# A nanobody interface on urease subunit gamma

The surface covered by the nanobody lay on the gamma subunit of a bacterial urease, spanning helices and adjoining loops, including the amino terminus. Structures and outcomes alike were computed, and none was tested experimentally.

Target sequence: MKLNYPESIAYISSELMEAARDGKMTVAEMMDWGTKLLTRDQVMEGVPEMIHDVQIECLFPDGNKLVTVHDPIR

Starting nanobody: QVQLVESGGGLVQAGGSLRLSCAASRRTVIIYLMAWFRQAPGKEREFVAKIRIFSGRTTYGDSVKGRFTISRDNAEYLVYLQMDSLKPEDTAVYYCAASSSVGYGTTPEAYDYWGQGTQVTVSS

Computed backbone of the complex, before any changes:
Amino acid sequence: MKLNYPESIAYISSELMEAARDGKMTVAEMMDWGTKLLTRDQVMEGVPEMIHDVQIECLFPDGNKLVTVHDPIR
Amino acid sequence: QVQLVESGGGLVQAGGSLRLSCAASRRTVIIYLMAWFRQAPGKEREFVAKIRIFSGRTTYGDSVKGRFTISRDNAEYLVYLQMDSLKPEDTAVYYCAASSSVGYGTTPEAYDYWGQGTQVTVSS
Repeated sequence: MKLNYPESIAYISSELMEAARDGKMTVAEMMDWGTKLLTRDQVMEGVPEMIHDVQIECLFPDGNKLVTVHDPIR
Repeated sequence: QVQLVESGGGLVQAGGSLRLSCAASRRTVIIYLMAWFRQAPGKEREFVAKIRIFSGRTTYGDSVKGRFTISRDNAEYLVYLQMDSLKPEDTAVYYCAASSSVGYGTTPEAYDYWGQGTQVTVSS
């Protein structure tokens, strides 16, 4: 099965929020890692081009921080 | 709708190893998470390990870190739990679980589908 647009956003957001709670990555590491969560063949046609940014306020062990992933599906 | 079937449980001596398998079949929904939980007699169901199906990212309960490994087959929706350095405290019924939601998945409430369980008994 392939993800549609809202499913892709929800999935990427969930991964980022959970990883932040684990506290094992910095914001910079998560921004890079976020581009490796979904590939083009895991999503419906057109979805990669529809998602320009995913921006999430994530709770880290030391507080909330903004994580922005540019062009997450490459 | 998803059907989960566990296998691989049994009796093993302390210090030994055991590998559990979970096959997800009849999949009509997207599965984002698969996990193992366990329940010892008189205790609540305890999170053991989970894997995010698309990324392969894994998370472990504190009591099993370094001893247990969750993995998936290339055929997707076939998940394993490799259990090494087993202790009598690991004795429990082990359940496979799956979620069609993207929520945080370390509690039983995060999972929509459950297997019947497989008994693991570790003798001293």

Numbering was sequential along each chain rather than by an antibody scheme. Each mutant was built from, and compared with, the best design so far, the incumbent. All replacements were in the binder's CDR loops.

## The face around the target's Tyr11 and Glu18

The first replacement was Phe54 to Trp in CDR2, where contacts were unknown because the starting design could not be placed reliably. By the model's reckoning the mutant was a stronger binder, and it became the incumbent. Trp54 lay against the target's Leu3, Tyr11 and Leu38, a hydrophobic patch that probably suited the broad indole ring.

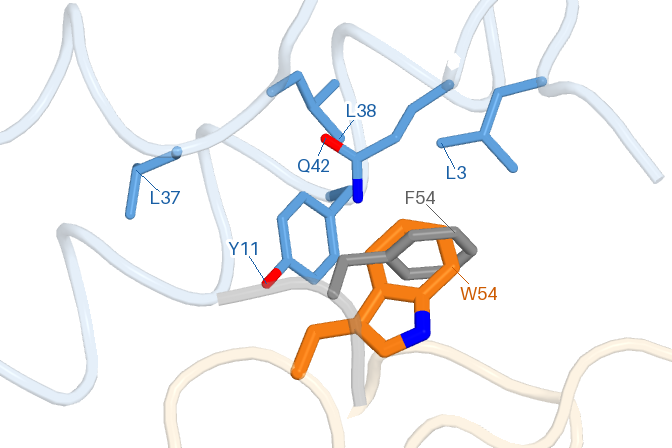
Phe54 to Trp near the target's Leu3, Tyr11 and Leu38, with the old side chain gray, the new one orange and target residues blue. Throughout, dashed lines are the polar contacts of just the one model drawn; the text goes by what most predictions agree on, which may be fewer bonds.

Tyr32 to Trp and Lys50 to Ser altered a CDR1 ring resting on the target's Tyr11 and a CDR2 salt bridge to its Glu18. Were the binder to take on both, the predicted result was a large loss of binding. No dependable pose emerged, and either added bulk or the missing charge could have been responsible.

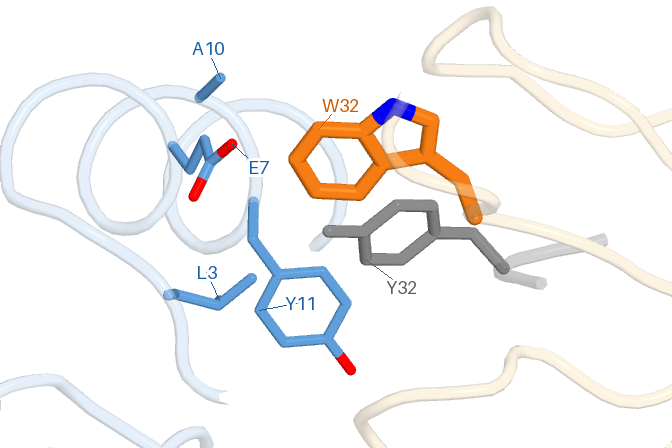
Tyr32 to Trp near the target's Leu3, Glu7, Ala10 and Tyr11.

Tyr104 to Lys exchanged a CDR3 ring that leaned on the target's Glu18. With lysine present, the binder's hold was expected to loosen. Its position on the target became uncertain; a positive charge may have been unwelcome near the target's Arg21, despite the neighbouring glutamate.

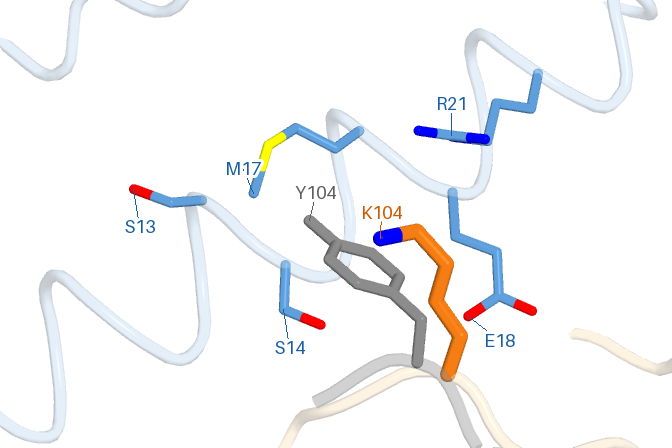
Tyr104 to Lys near the target's Met17, Glu18 and Arg21.

Ile30 to Asn was paired with Val102 to Phe. Ile30 had touched the target's Met1, while Val102 met its Ala10, Tyr11 and Ser14, with a backbone hydrogen bond to the serine. The model judged this mutant the stronger binder, and both replacements were kept. Asn30 added a hydrogen bond to the Met1 backbone, and Phe102 covered Ala10 and Tyr11 but left Ser14. Elsewhere, the binder's Trp54 reached the target's Gln42, while its Tyr32 and Arg52 lost packing against Tyr11 and Ser14, respectively. Either replacement might have contributed.

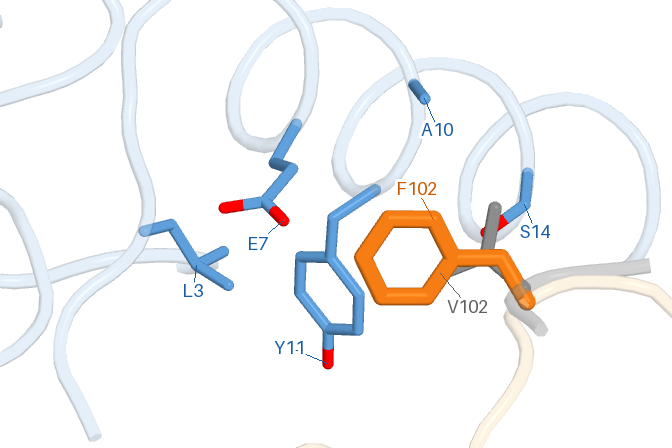
Val102 to Phe near the target's Ala10, Tyr11 and Ser14.

Trp54 to Tyr and Phe102 to Tyr changed the ring on the target's Leu3, Tyr11, Leu38 and Gln42 and the ring on its Ala10 and Tyr11. Adopting both was predicted to cost much of the binding. The mutant lacked a credible pose, perhaps because hydroxyls fitted this largely nonpolar patch poorly or because the ring at 54 shrank.

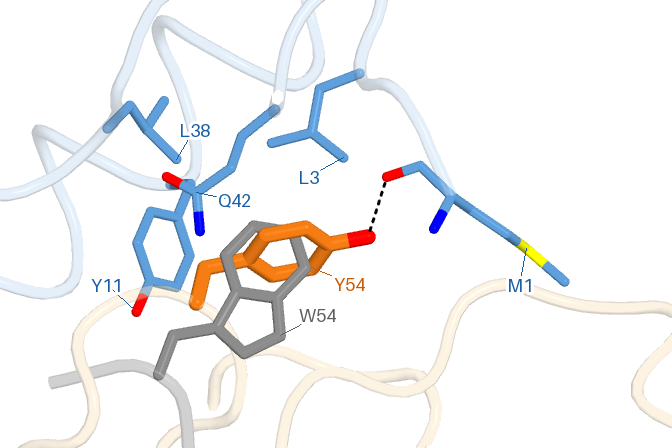
Trp54 to Tyr near the target's Leu3, Tyr11, Leu38 and Gln42.

## CDR2 and CDR3 along the helices

Arg57 to Tyr removed a CDR2 side chain that contacted the target's Ala19 and Trp33 and formed a salt bridge with its Asp22. Provided tyrosine was present, the modelled hold tightened, and this mutant took over as incumbent. Tyr57 lay against all these residues and hydrogen-bonded to Asp22, apparently offering a better packing surface while still satisfying the carboxylate.

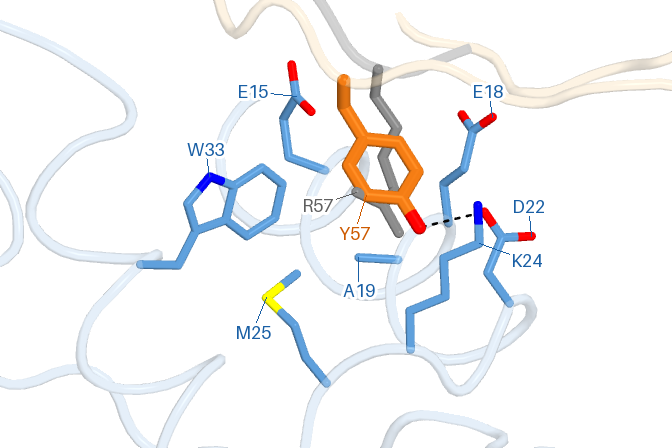
Arg57 to Tyr near the target's Ala19, Asp22 and Trp33.

Trp54 to His placed a smaller, more polar ring where the indole had spanned the target's Leu3, Tyr11, Leu38 and Gln42. The model reckoned this a far weaker binder than the incumbent. His54 touched only Tyr11, and the binder's Asn30 lost its bond to the target's Met1. New contacts from the binder's Tyr32, Arg52 and Ser55 did not compensate, suggesting that covering the leucines mattered.

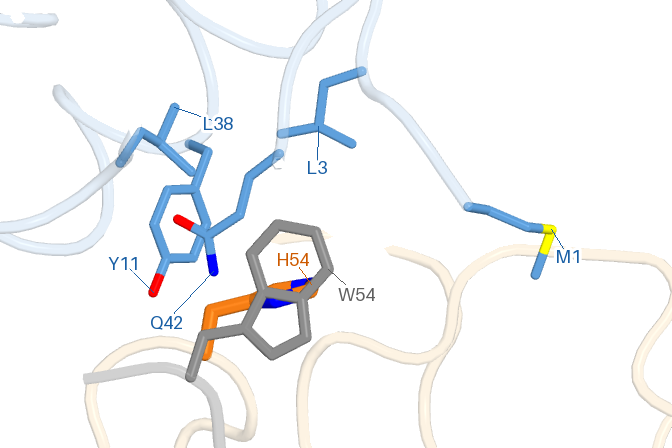
Trp54 to His near the target's Leu3, Tyr11, Leu38 and Gln42.

Ser55 to His came with Tyr104 to Gly. The serine had hydrogen-bonded to the target's Glu15, and the tyrosine rested on its Glu18 and Arg21. Taking on the pair brought a predicted improvement in binding, and both were carried forward. His55 kept the Glu15 bond and reached the target's Trp33 and Leu37, whereas Gly104 merely grazed Glu18. The backbone of the binder's Gly103 replaced Arg52 in bonding to the target's Ser14, and Tyr57 left the target's Ala19. Added packing or a more flexible CDR3 could have explained the gain.

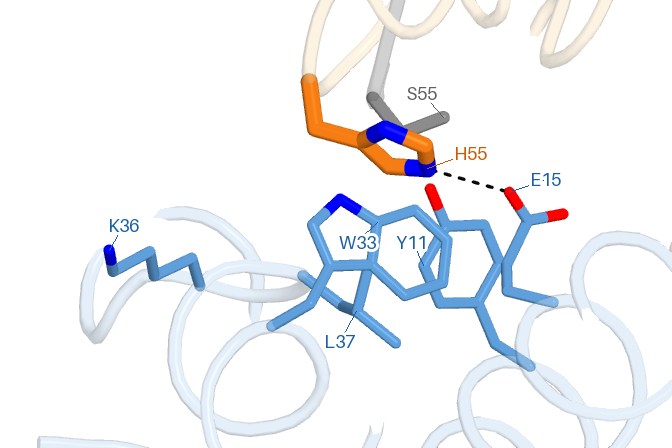
Ser55 to His near the target's Glu15, Trp33 and Leu37.

Phe102 to Glu substituted an acid for the ring then covering the target's Leu3, Glu7, Ala10 and Tyr11. With glutamate there, the hold was expected to loosen sharply. No reliable arrangement was found, plausibly because a carboxylate sacrificed hydrophobic contact and repelled Glu7.

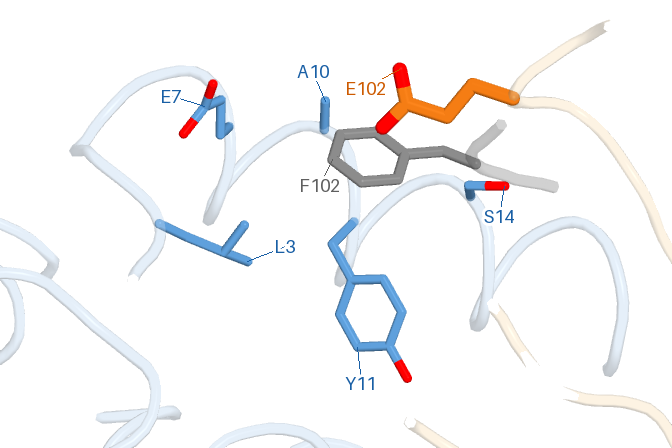
Phe102 to Glu near the target's Leu3, Glu7, Ala10 and Tyr11.

## CDR1, CDR2 and the margins of the site

Thr28 to Lys and Leu33 to Gln concerned CDR1, where the threonine only brushed the target's Met1 and the leucine had no persistent contact. By the model's estimate this mutant bound more strongly, and it became the incumbent. Lys28 and Gln33 scarcely met Met1 and the target's Glu18, respectively, so their contacts did not explain the result. The effect may have been indirect: the binder's His55 gained packing and a hydrogen bond with the target's Tyr11, and its Gly105 backbone bonded to Glu18, although hydrogen bonds from its Thr59 and Gly103 disappeared.

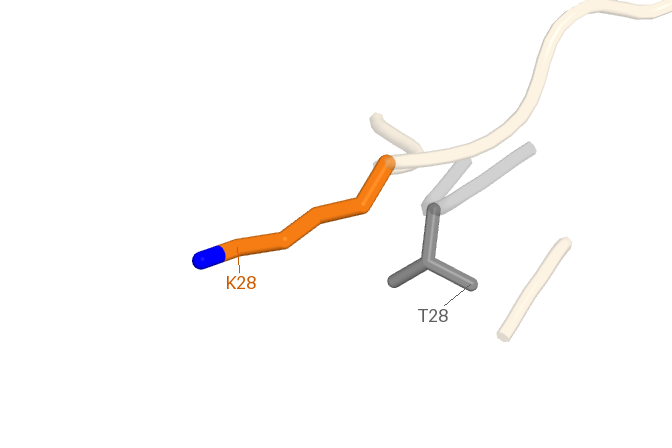
Thr28 to Lys, with no target residue near enough to be drawn.

Lys28 to Ser accompanied Tyr57 to Phe. The lysine had skimmed the target's Met1, while the tyrosine bonded to its Asp22 and lay on Met25 and Trp33. Were both adopted, the computed result was a large loss of binding. Ser28 stayed peripheral, and Phe57 made only glancing contacts. The binder's His55 shifted its packing from the target's Tyr11 to Glu15, losing the Tyr11 bond, and its Gly105 released the target's Glu18. The missing hydroxyl was a likely cause, though not an isolated one.

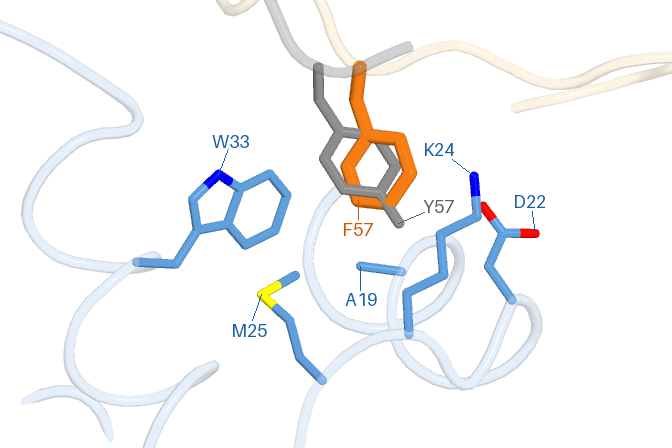
Tyr57 to Phe near the target's Asp22, Met25 and Trp33.

Tyr32 to Trp and Trp54 to Phe changed rings that both touched the target's Tyr11, the latter also reaching its Leu3, Leu38 and Gln42. Under these replacements the predicted hold slackened greatly. The mutant could not be placed with confidence. The earlier preference for Trp over Phe at 54 offered one explanation, but crowding at 32 remained possible.

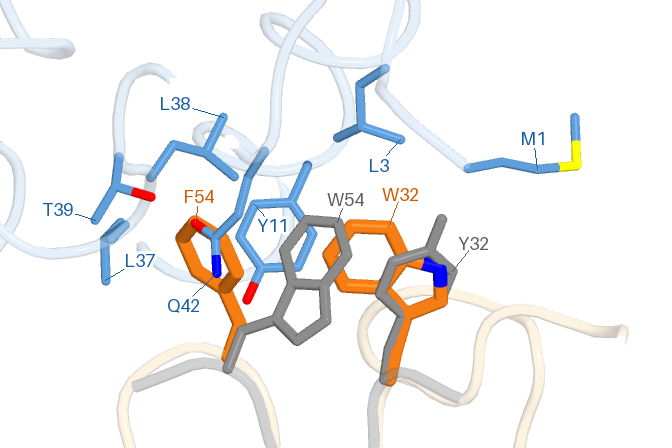
Tyr32 to Trp and Trp54 to Phe, overlaid on the earlier design's pose, near the target's Leu3, Tyr11 and Leu38.

Tyr57 to Leu put an aliphatic side chain in place of the ring contacting the target's Asp22, Met25 and Trp33. The model rated it a weaker binder than the incumbent. Leu57 retained only Trp33, and the binder's His55 and Gly105 lost the same contacts as in the Phe57 mutant, although its Gly104 backbone bonded to the target's Glu18. Hydrophobicity alone appeared insufficient at 57.

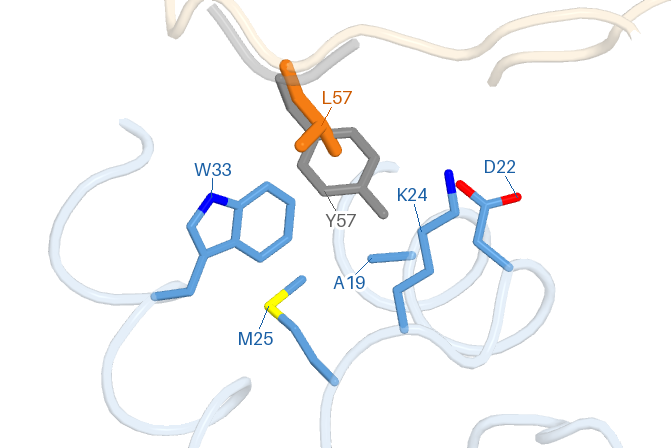
Tyr57 to Leu near the target's Asp22, Met25 and Trp33.

Asn30 to Ile restored the original residue where asparagine had touched the target's Met1 and bonded to its backbone. Making this reversion meant a predicted loss of binding. Ile30 preserved the packing without the hydrogen bond, which suggested that the amide itself was useful.

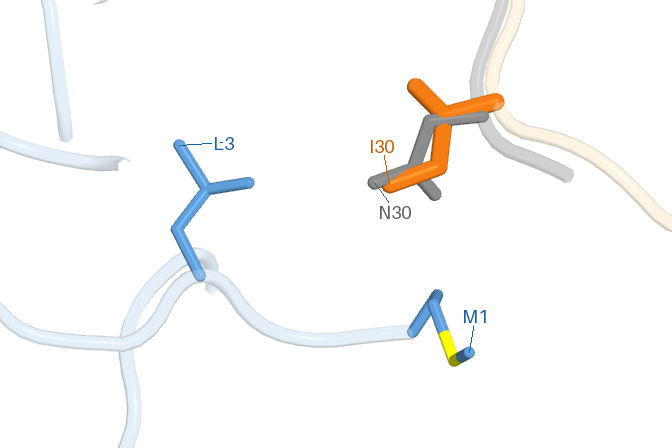
Asn30 to Ile near the target's Met1 and Leu3.

Tyr57 to Lys and Gly104 to Leu replaced the ring bonded to the target's Asp22 and a glycine in slight contact with its Glu18. Given both, the hold was expected to weaken severely. No trustworthy pose remained. Lysine may have packed less well than the ring, or leucine may have disturbed CDR3.

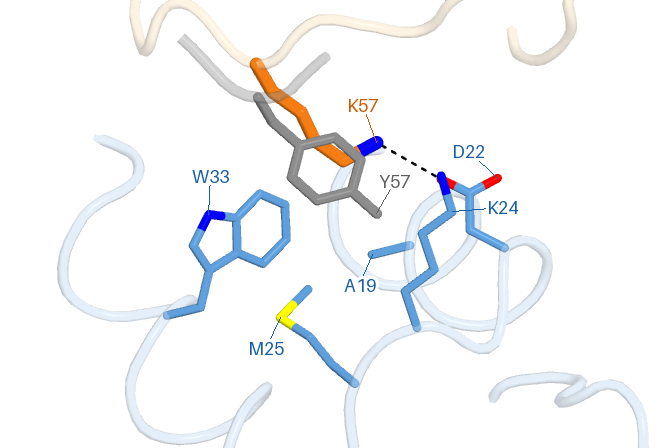
Tyr57 to Lys near the target's Asp22, Met25 and Trp33.

His55 to Asn was combined with Gly105 to His. The histidine had bonded to the target's Tyr11 and Glu15 and lain against Tyr11, Trp33 and Leu37; the glycine's backbone bonded to its Glu18. In the model's assessment this was a much weaker binder. Its placement was unresolved, perhaps through lost ring packing at 55 or new bulk at 105.

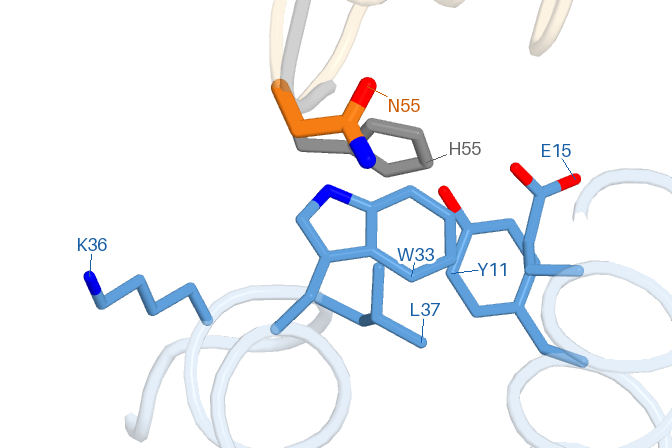
His55 to Asn, overlaid on the earlier design's pose, near the target's Tyr11, Glu15, Trp33 and Leu37.

## The interface as a whole

The best design was the mutant that introduced Lys28 and Gln33, which also carried Asn30, Trp54, His55, Tyr57, Phe102 and Gly104. It had a confidently modelled interface and was predicted to bind far better than the start.

Final nanobody: QVQLVESGGGLVQAGGSLRLSCAASRRKVNIYQMAWFRQAPGKEREFVAKIRIWHGYTTYGDSVKGRFTISRDNAEYLVYLQMDSLKPEDTAVYYCAASSSFGGGTTPEAYDYWGQGTQVTVSS

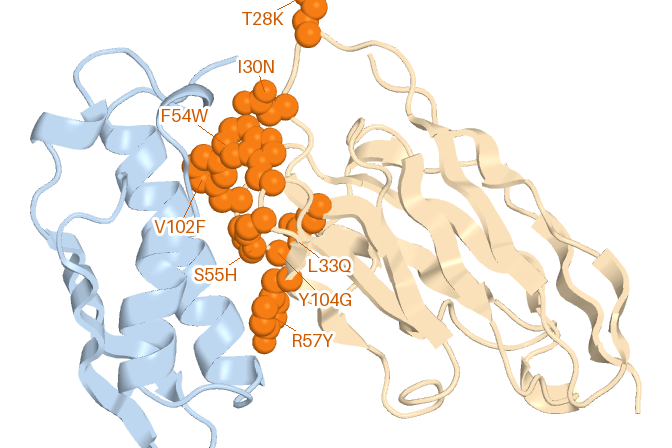
The final complex, with the target pale blue, the binder pale orange and side chains differing from the start as orange spheres.

The predictions favored hydrophobic rings around the target's Leu3 and Tyr11: a large indole at binder position 54, reaching Leu38, and Phe at 102, with Tyr32 alongside. The target's acidic stretch was met by the binder's Lys50 and Arg52, both salt-bridged to Glu18 and the latter also to Glu15, and by the Gly105 backbone, although these were not tested individually. Side chains that both packed and hydrogen-bonded were preferred at 30 (Asn, to the target's Met1) and 57 (Tyr, to its Asp22), and His55 played a similar part at its Tyr11 and Glu15.

The predictions argued against smaller rings at binder position 54, an acid at 102, lysine at 104 and purely hydrophobic residues at 30 or 57. Trp32, Ser50, Tyr102 and the other replacements seen only in unfavorable pairs warranted caution, but could not be blamed individually.